# Reshaping a minibinder for a DUF6455 protein

The target, a DUF6455 domain-containing protein from Rhodobacterales (possibly one domain of it): MPDTAVLKHHVDLLDRTATRLGVDLQDAAISGQFAFDDIADAVLRCTQCPQPEACESWLATAPSAPEQAPHYCRNHDLLTALQGAAE

The starting binder, 64 residues long: SKERAKEFLEKLKKAVEEMKKSGKYSEEEIKIFIEINGAFFFKLADEEGVSEEEAEKMMEEIVN

Folding the sequences together gives this model.
């Protein structure tokens, strides 16, 4: 079982990343655009991130819209799809 | 508003109930699912101005 602290940390990272890209994951879940199973899978993928430090450094910079998910992000394709729906 | 947090939670509760009824998921899988999506609920509740105490009470209904 993954450590609760690790899960919560990556929930925060994924939410901050999505928000940076103009995506509200909570709204996507409410609207049915994004199933709760898919959210859980996305967070678990995020815990497997190859470059979590790069992700945190990127989130610390000032937003420069429009942006794309970092190339190393295991949720890159998901976030790109959600960005397209949010436009 | 508190309504967005309530709507999120109601849909999460239904998803958890369906998982339990299906019999396809272990207790650990359901626990992880609740923990992850619950964390999103708490973030939403905080944004909507719902106290941590009230949000915790709302979540107790799902885990029980």
């Amino acid at each position: 079982m993954p450590d609760t602290a690790v899960l919560k940390h990556h929930v925060d990272l994924l939410d901050r990343t999505a928000t940076r890209l103009g995506v509200d994951l909570q709204d996507a879940a409410i609207s049915g655009q994004f199933a709760f199973d898919d959210i859980a899978d996305a967070v678990l993928r995020c815990t497997q991130c190859p470059q979590p430090e790069a992700c945190e450094s990127w989130l610390a910079t000032a937003p420069s819209a429009p942006e794309q998910a970092p190339h190393y992000c295991r949720n890159h394709d998901l976030l790109t799809a959600l960005q397209g729906a949010a436009e | 508003s508190k309504e967005r947090a309530k709507e999120f939670l109601e849909k999460l509760k239904k998803a958890v109930e369906e998982m339990k009824k299906s019999g396809k998921y272990s207790e650990e899988e359901i626990k992880i699912f609740i923990e992850i999506n619950g964390a999103f609920f708490f973030k939403l509740a905080d944004e909507e101005g719902v106290s941590e105490e009230e949000a915790e009470k709302m979540m107790e209904e799902i885990v029980n």

The site is mostly helical. Its hydrophobic surface includes target L7, V11, I30, F36, I39, A40 and V43, accompanied by acidic D12, D15, D24, D27 and D37. The binder meets it with helices 1 and 2. All structures and binding outcomes here are computational estimates, and none has been measured.

## K to M at position 11

Binder K11, in helix 1, rests against target I30 and F36 and hydrogen-bonds to the I30 backbone. Which is predicted to bind more tightly, the methionine candidate or the starting design?

Neither; they look equivalent, and the starting design remains the current lead. Methionine touches both residues without the hydrogen bond, suggesting that lysine's carbon chain does the useful work.

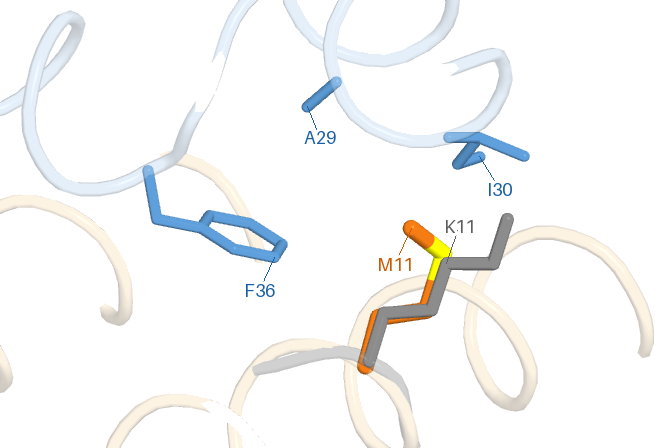
K to M at position 11 beside target A29, I30 and F36, with the old side chain gray, the new one orange and the target's residues blue. Only one of the repeated predictions is pictured each time, with dashes for its possible hydrogen bonds; the text counts only contacts that most of the models share.

## L to V at position 12, F to E at 40, L to F at 44

Binder L12 touches target F36. On helix 2, F40 lies among target V11, D15, L25, I39 and V43, while binder L44 meets target Q26. Do these changes make predicted binding less effective?

Yes, far less effective, and they are dropped. The candidate cannot be placed reliably on the target, so its contacts are unknown. Putting a carboxylate in a largely hydrophobic pocket beside target D15 is a plausible cause, though the other changes may contribute.

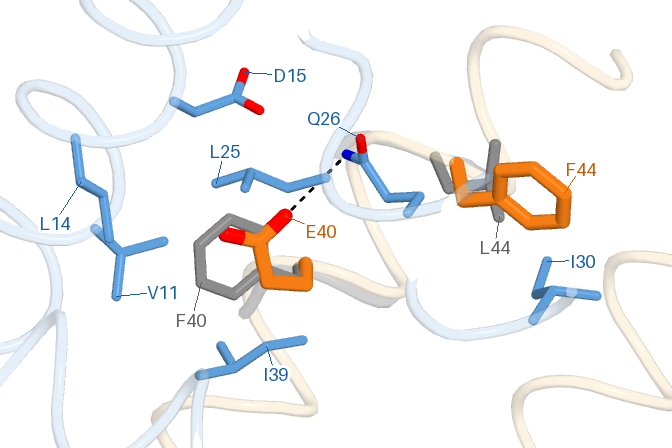
F to E at position 40 and L to F at 44, with target V11, D15, L25, Q26 and I39.

## K to T at position 2, A to E at 39

Binder K2 sits in a loop with no lasting target contact, and A39, in helix 2, touches target V11. Does this pair make the modelled binder stickier?

Yes, stickier, and it becomes the current lead. T2 stays out of the interface, while E39 reaches target K8 as well as V11. Binder E35 loses hold of target T4. A longer, acidic side chain near a lysine may explain the gain, but neither change is tested alone.

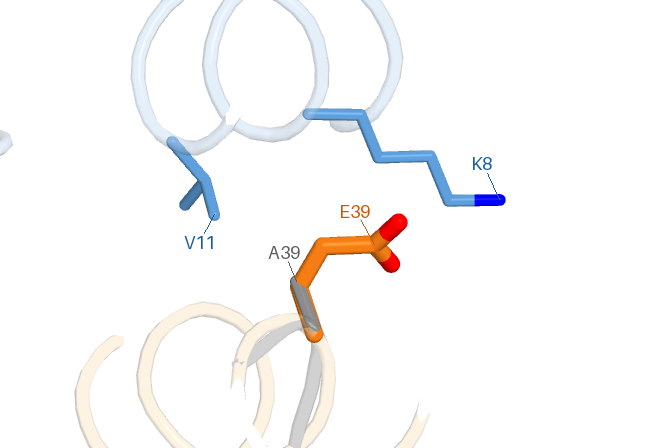
A to E at position 39, with target K8 and V11.

## N to L at position 37, E to G at 39

In helix 2, binder N37 touches target F36 and hydrogen-bonds to its backbone, while E39 lies against target K8 and V11. Which should bind more tightly, this candidate or the current lead?

The prediction puts them level, so the lead stays. L37 spreads over target F36, I39 and A40, but G39 only grazes target V11. Better packing at 37 may be offset by glycine's lost contacts and poor helix-forming tendency.

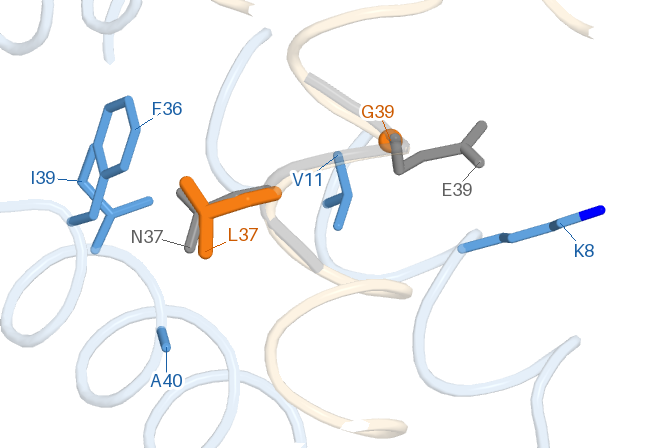
N to L at position 37 and E to G at 39, with target K8, V11, F36, I39 and A40.

## E to K at position 7, M to K at 19, N to I at 37

On helix 1, binder E7 touches target I30 and M19 has no regular partner. Binder N37 bonds to the backbone of target F36. Is this candidate expected to bind less effectively?

No, more effectively, and all three changes carry forward. K7 still meets target I30, K19 forms a salt bridge with target D37, and I37 trades the hydrogen bond for packing against target F36, I39 and A40. Both charge pairing and added hydrophobic surface could help, and their shares cannot be separated.

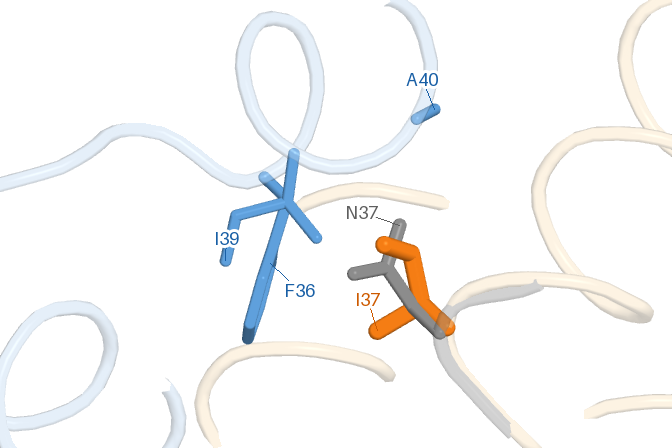
N to I at position 37, with target F36, I39 and A40.

## A to K at position 15

Binder A15, in helix 1, only brushes target F36. Is lysine predicted to make the binder stickier?

No, about equally sticky, so alanine stays. K15 lies against target F36 and forms a salt bridge with D37. That aspartate already pairs with binder K19, so a second partner may add little.

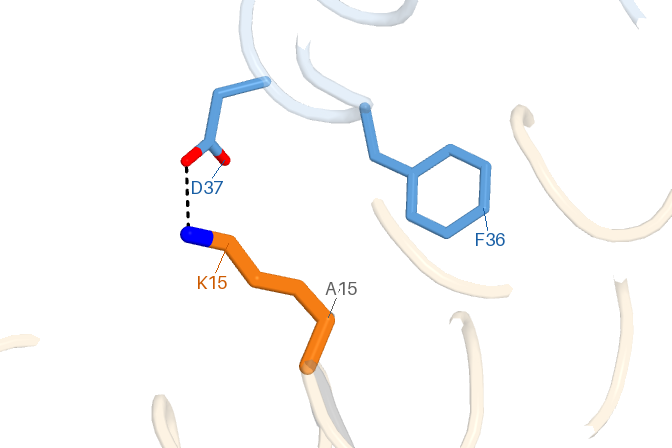
A to K at position 15, with target F36 and D37.

## F to K at position 42

Binder F42 belongs to helix 2 but does not engage the target. Which has the tighter computed binding, the lysine candidate or the current lead?

Neither, and the change is set aside. K42 also finds no partner, which probably explains the tie. Binder E35 loses its hydrogen bond to target T4, which the lead had regained, at no apparent cost.

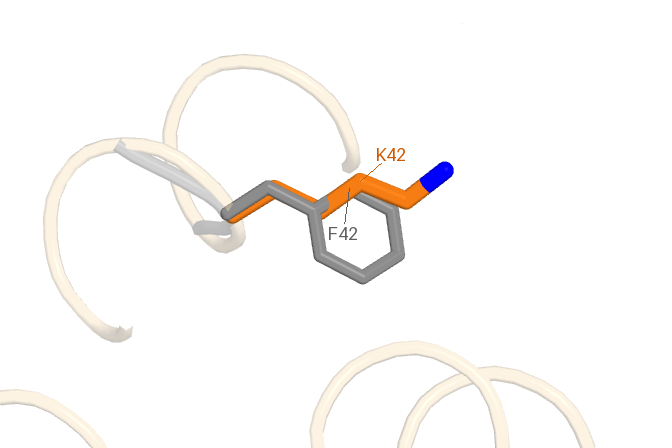
F to K at position 42, with no target residue near enough to draw.

## E to I at position 35

Binder E35, in helix 2, touches target T4 and hydrogen-bonds to it. Does isoleucine render the modelled binder less effective?

No, more effective, and this candidate becomes the current lead. I35 nestles against target T4 and L7. The gain belongs to this single change, and the likely reason is that nonpolar packing is worth more here than a hydrogen bond for which water competes.

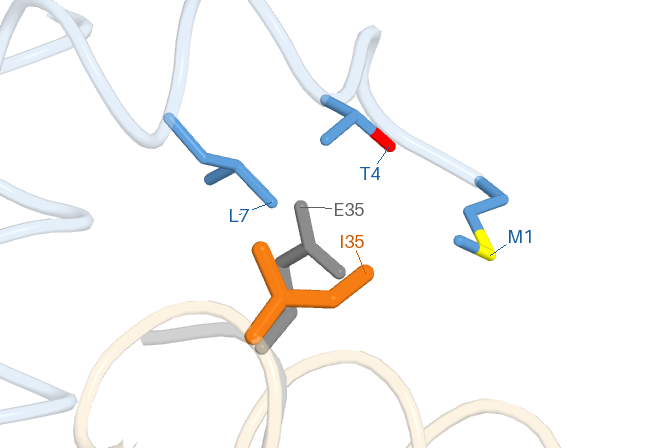
E to I at position 35, with target M1, T4 and L7.

## L to K at position 12

Binder L12, in helix 1, leans on the ring of target F36. Is the binder expected to be stickier with lysine there?

No, less sticky, and leucine stays. K12 scarcely reaches that ring, and binder I37 loses target A40. Binder E47 also comes near the like-charged target D24. A charged side chain probably disrupts the hydrophobic cluster around target F36.

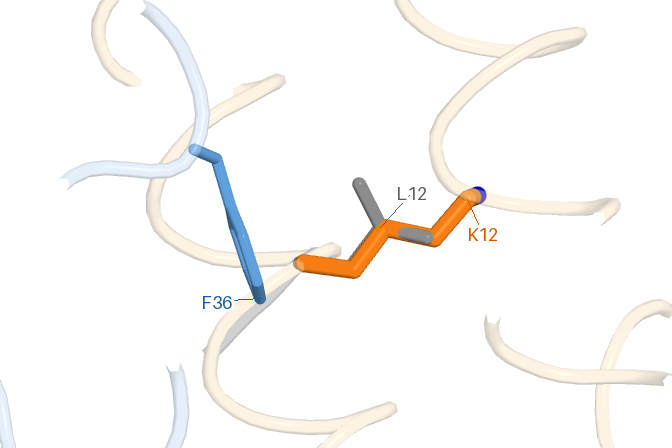
L to K at position 12, with target F36.

## K to M at position 11, A to K at 15

Binder K11 touches target I30 and F36, and binder A15 just grazes the latter. Does the candidate or the current lead bind more tightly in the prediction?

They look equivalent, and neither change is kept. M11 preserves the packing, and K15 engages target F36 and D37. Each change was neutral alone in an earlier lead, and combining them reveals no extra benefit.

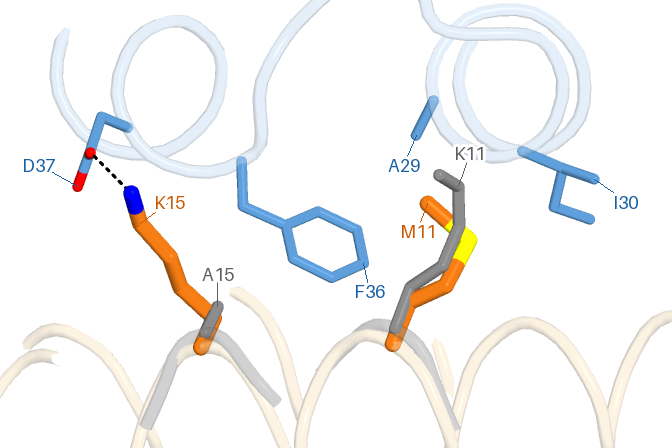
K to M at position 11 and A to K at 15, with target A29, I30, F36 and D37.

## Y to R at position 25, F to N at 33, I to V at 36

Binder Y25, in a loop, skims target D37. In helix 2, F33 covers target F36 and D37, and I36 sits among target L7, A40, V43 and L44. Do these changes make computed binding less effective?

Yes, much less effective, and the lead stands. R25 remains marginal, and N33 only brushes target F36 and A40. V36 still has hydrophobic neighbours, losing target L44 but adding V11 and I39. Removing the aromatic ring at 33 is the likeliest cause, though it is not isolated.

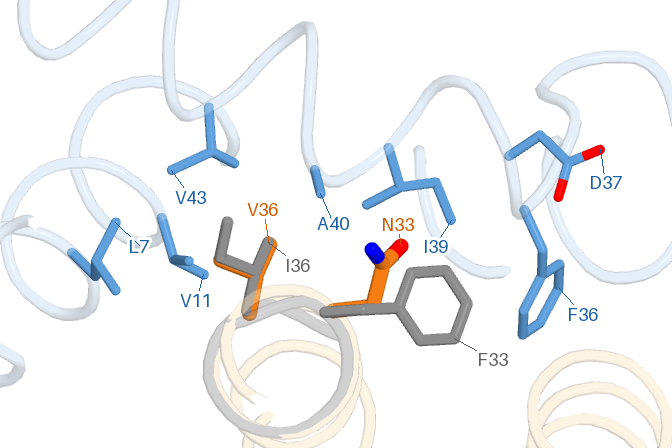
I to V at position 36 and F to N at 33, with target L7, F36, D37, A40 and V43.

## F to V at position 33, F to N at 40

Binder F33 rests on target F36 and D37, while F40 fills the pocket lined by target V11, L25, I39 and V43. Does replacing both make the modelled binder stickier?

No, far less sticky, so both phenylalanines stay. V33 makes only glancing contact with target A40, and N40 hydrogen-bonds to target Q26 without filling the pocket. That polar contact apparently cannot replace the packing of the two rings.

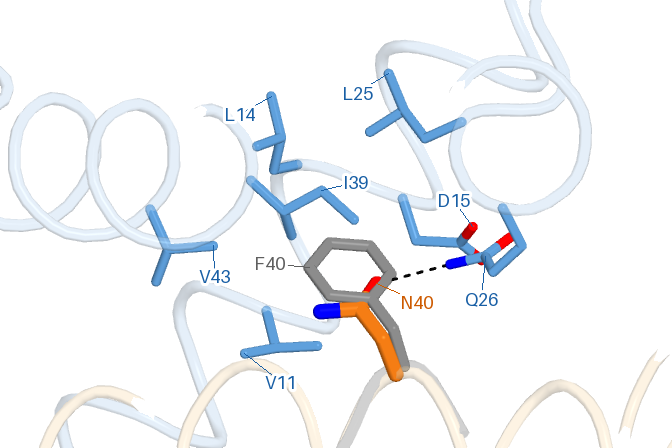
F to N at position 40, with target V11, L25, Q26, I39 and V43.

## E to K at position 10

Binder E10, in helix 1, has no persistent target contact. Which is predicted to bind more tightly, the charge-reversed candidate or the current lead?

Neither, and E10 stays. K10 finds no partner either, suggesting that positive charge away from the contact surface does little, even against an acidic target.

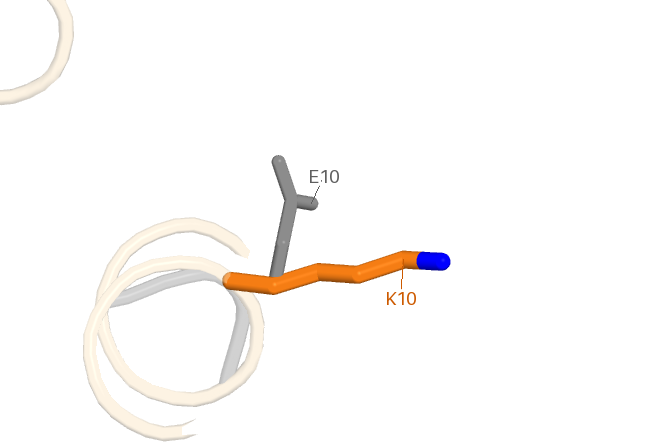
E to K at position 10, with no target residue near enough to draw.

## E to D at position 56

Binder E56 lies in helix 3, outside the interface. Is shortening it expected to make binding less effective?

No, equally effective, and the lead is unchanged. D56 keeps the charge and remains out of contact, so the target presumably meets the same surface.

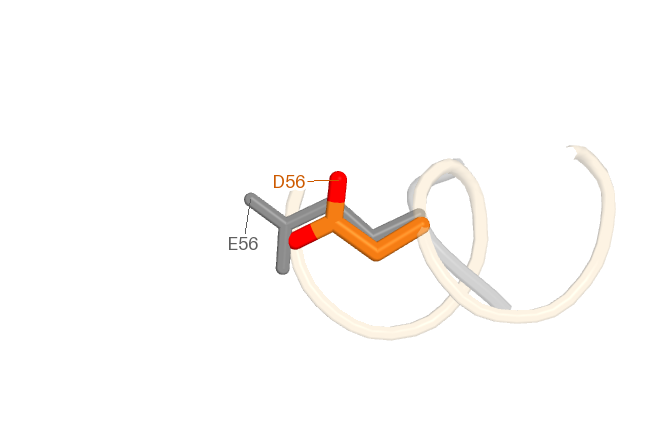
E to D at position 56, with no target residue close enough to show.

## A to K at position 15, alongside I35

Binder A15 still only skims target F36 in the current lead, which now carries I35. Does lysine make this version stickier in the prediction?

No, about equally sticky, and it is not adopted. K15 again meets target F36 and pairs with D37, and binder F33 adds contact with target A40. More contacts need not mean tighter predicted binding.

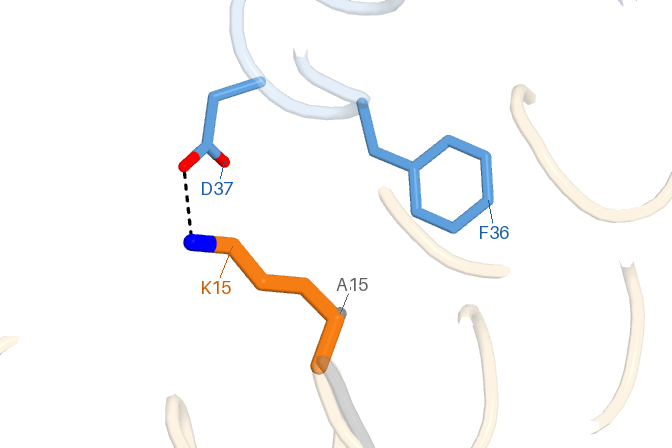
A to K at position 15, beside target F36 and D37.

## F to Y at position 33, I to V at 36, E to D at 39

Along binder helix 2, F33 touches target F36 and D37, I36 meets target L7, A40, V43 and L44, and E39 meets target K8 and V11. Which is computed to bind more tightly, this candidate or the current lead?

The current lead, which is retained. Y33 and D39 keep the same partners, but V36 loses target A40 and L44. Thinner packing at 36 may be responsible, although the added hydroxyl or shorter acid could also matter.

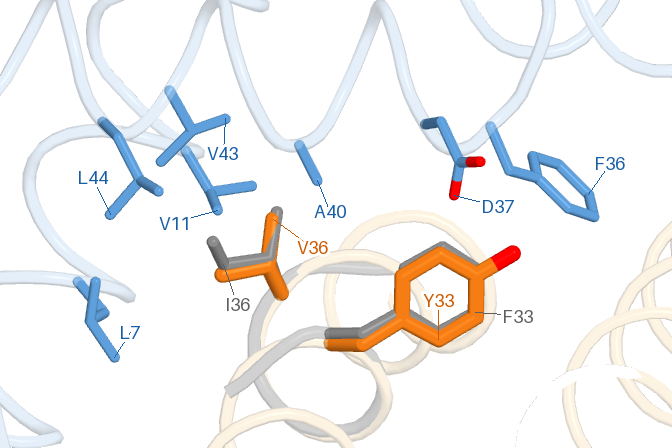
I to V at position 36 and F to Y at 33, with target L7, F36, D37, A40, V43 and L44.

## F to N at position 33, I to R at 35

Binder F33 lies over target F36 and D37, and I35 against target T4 and L7. Are these polar replacements predicted to make binding less effective?

Yes, far less effective, and both are discarded. N33 hardly reaches target D37 and A40. R35 touches target M1 and L7 and hydrogen-bonds to T4, while binder E28 lets go of target M1. Lost hydrophobic packing probably outweighs the polar gains, which include a salt bridge from binder E39 to target K8.

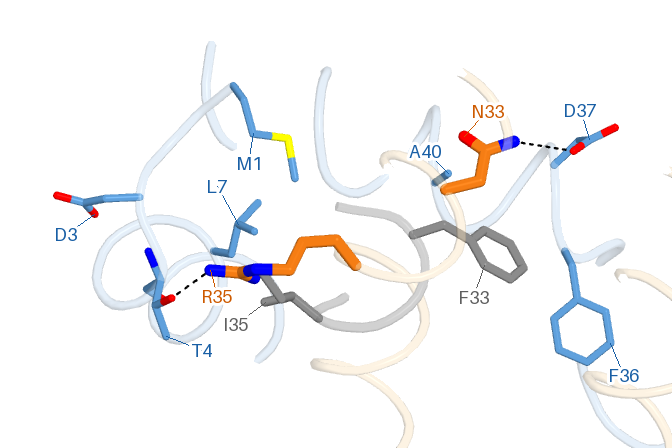
I to R at position 35 and F to N at 33, with target M1, T4, L7, F36, D37 and A40.

## What does this target want from a binder?

The best design overall: STERAKKFLEKLKKAVEEKKKSGKYSEEEIKIFIIIIGEFFFKLADEEGVSEEEAEKMMEEIVN

It carries K to T at position 2, E to K at 7, M to K at 19, E to I at 35, N to I at 37 and A to E at 39. It is predicted to bind far better than the start, with a confidently modelled interface.

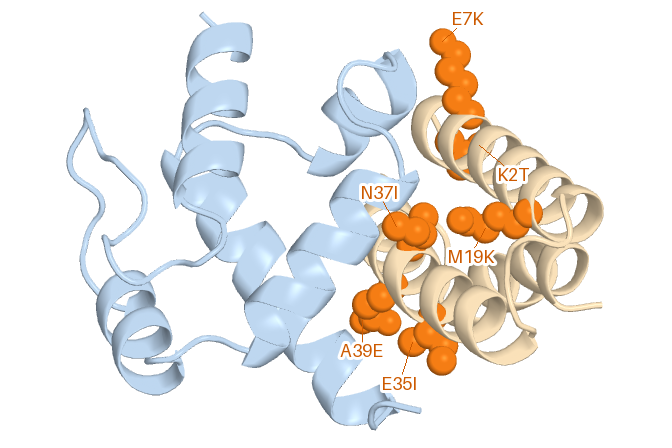
The whole final complex, with the target pale blue, the binder pale orange and side chains that differ from the start as orange spheres.

The predictions favor a broad hydrophobic face on binder helix 2: phenylalanines at 33 and 40, and isoleucines at 35, 36 and 37. From helix 1, binder F8 and L12 help enclose target F36. Single changes support I35 and L12 directly, whereas the evidence for 33, 36, 37 and 40 comes from combined changes.

Around this core, the favored design pairs binder R4 with target D24 and D27, K19 with target D37, and K43 with target D12 and D15, and it places E39 beside target K8. None of these pairings is tested alone.

The predictions argue against making the core smaller, polar or charged. They show little to gain from a second lysine at target D37, methionine at binder position 11, or the changes tried at the noncontacting positions 10, 42 and 56.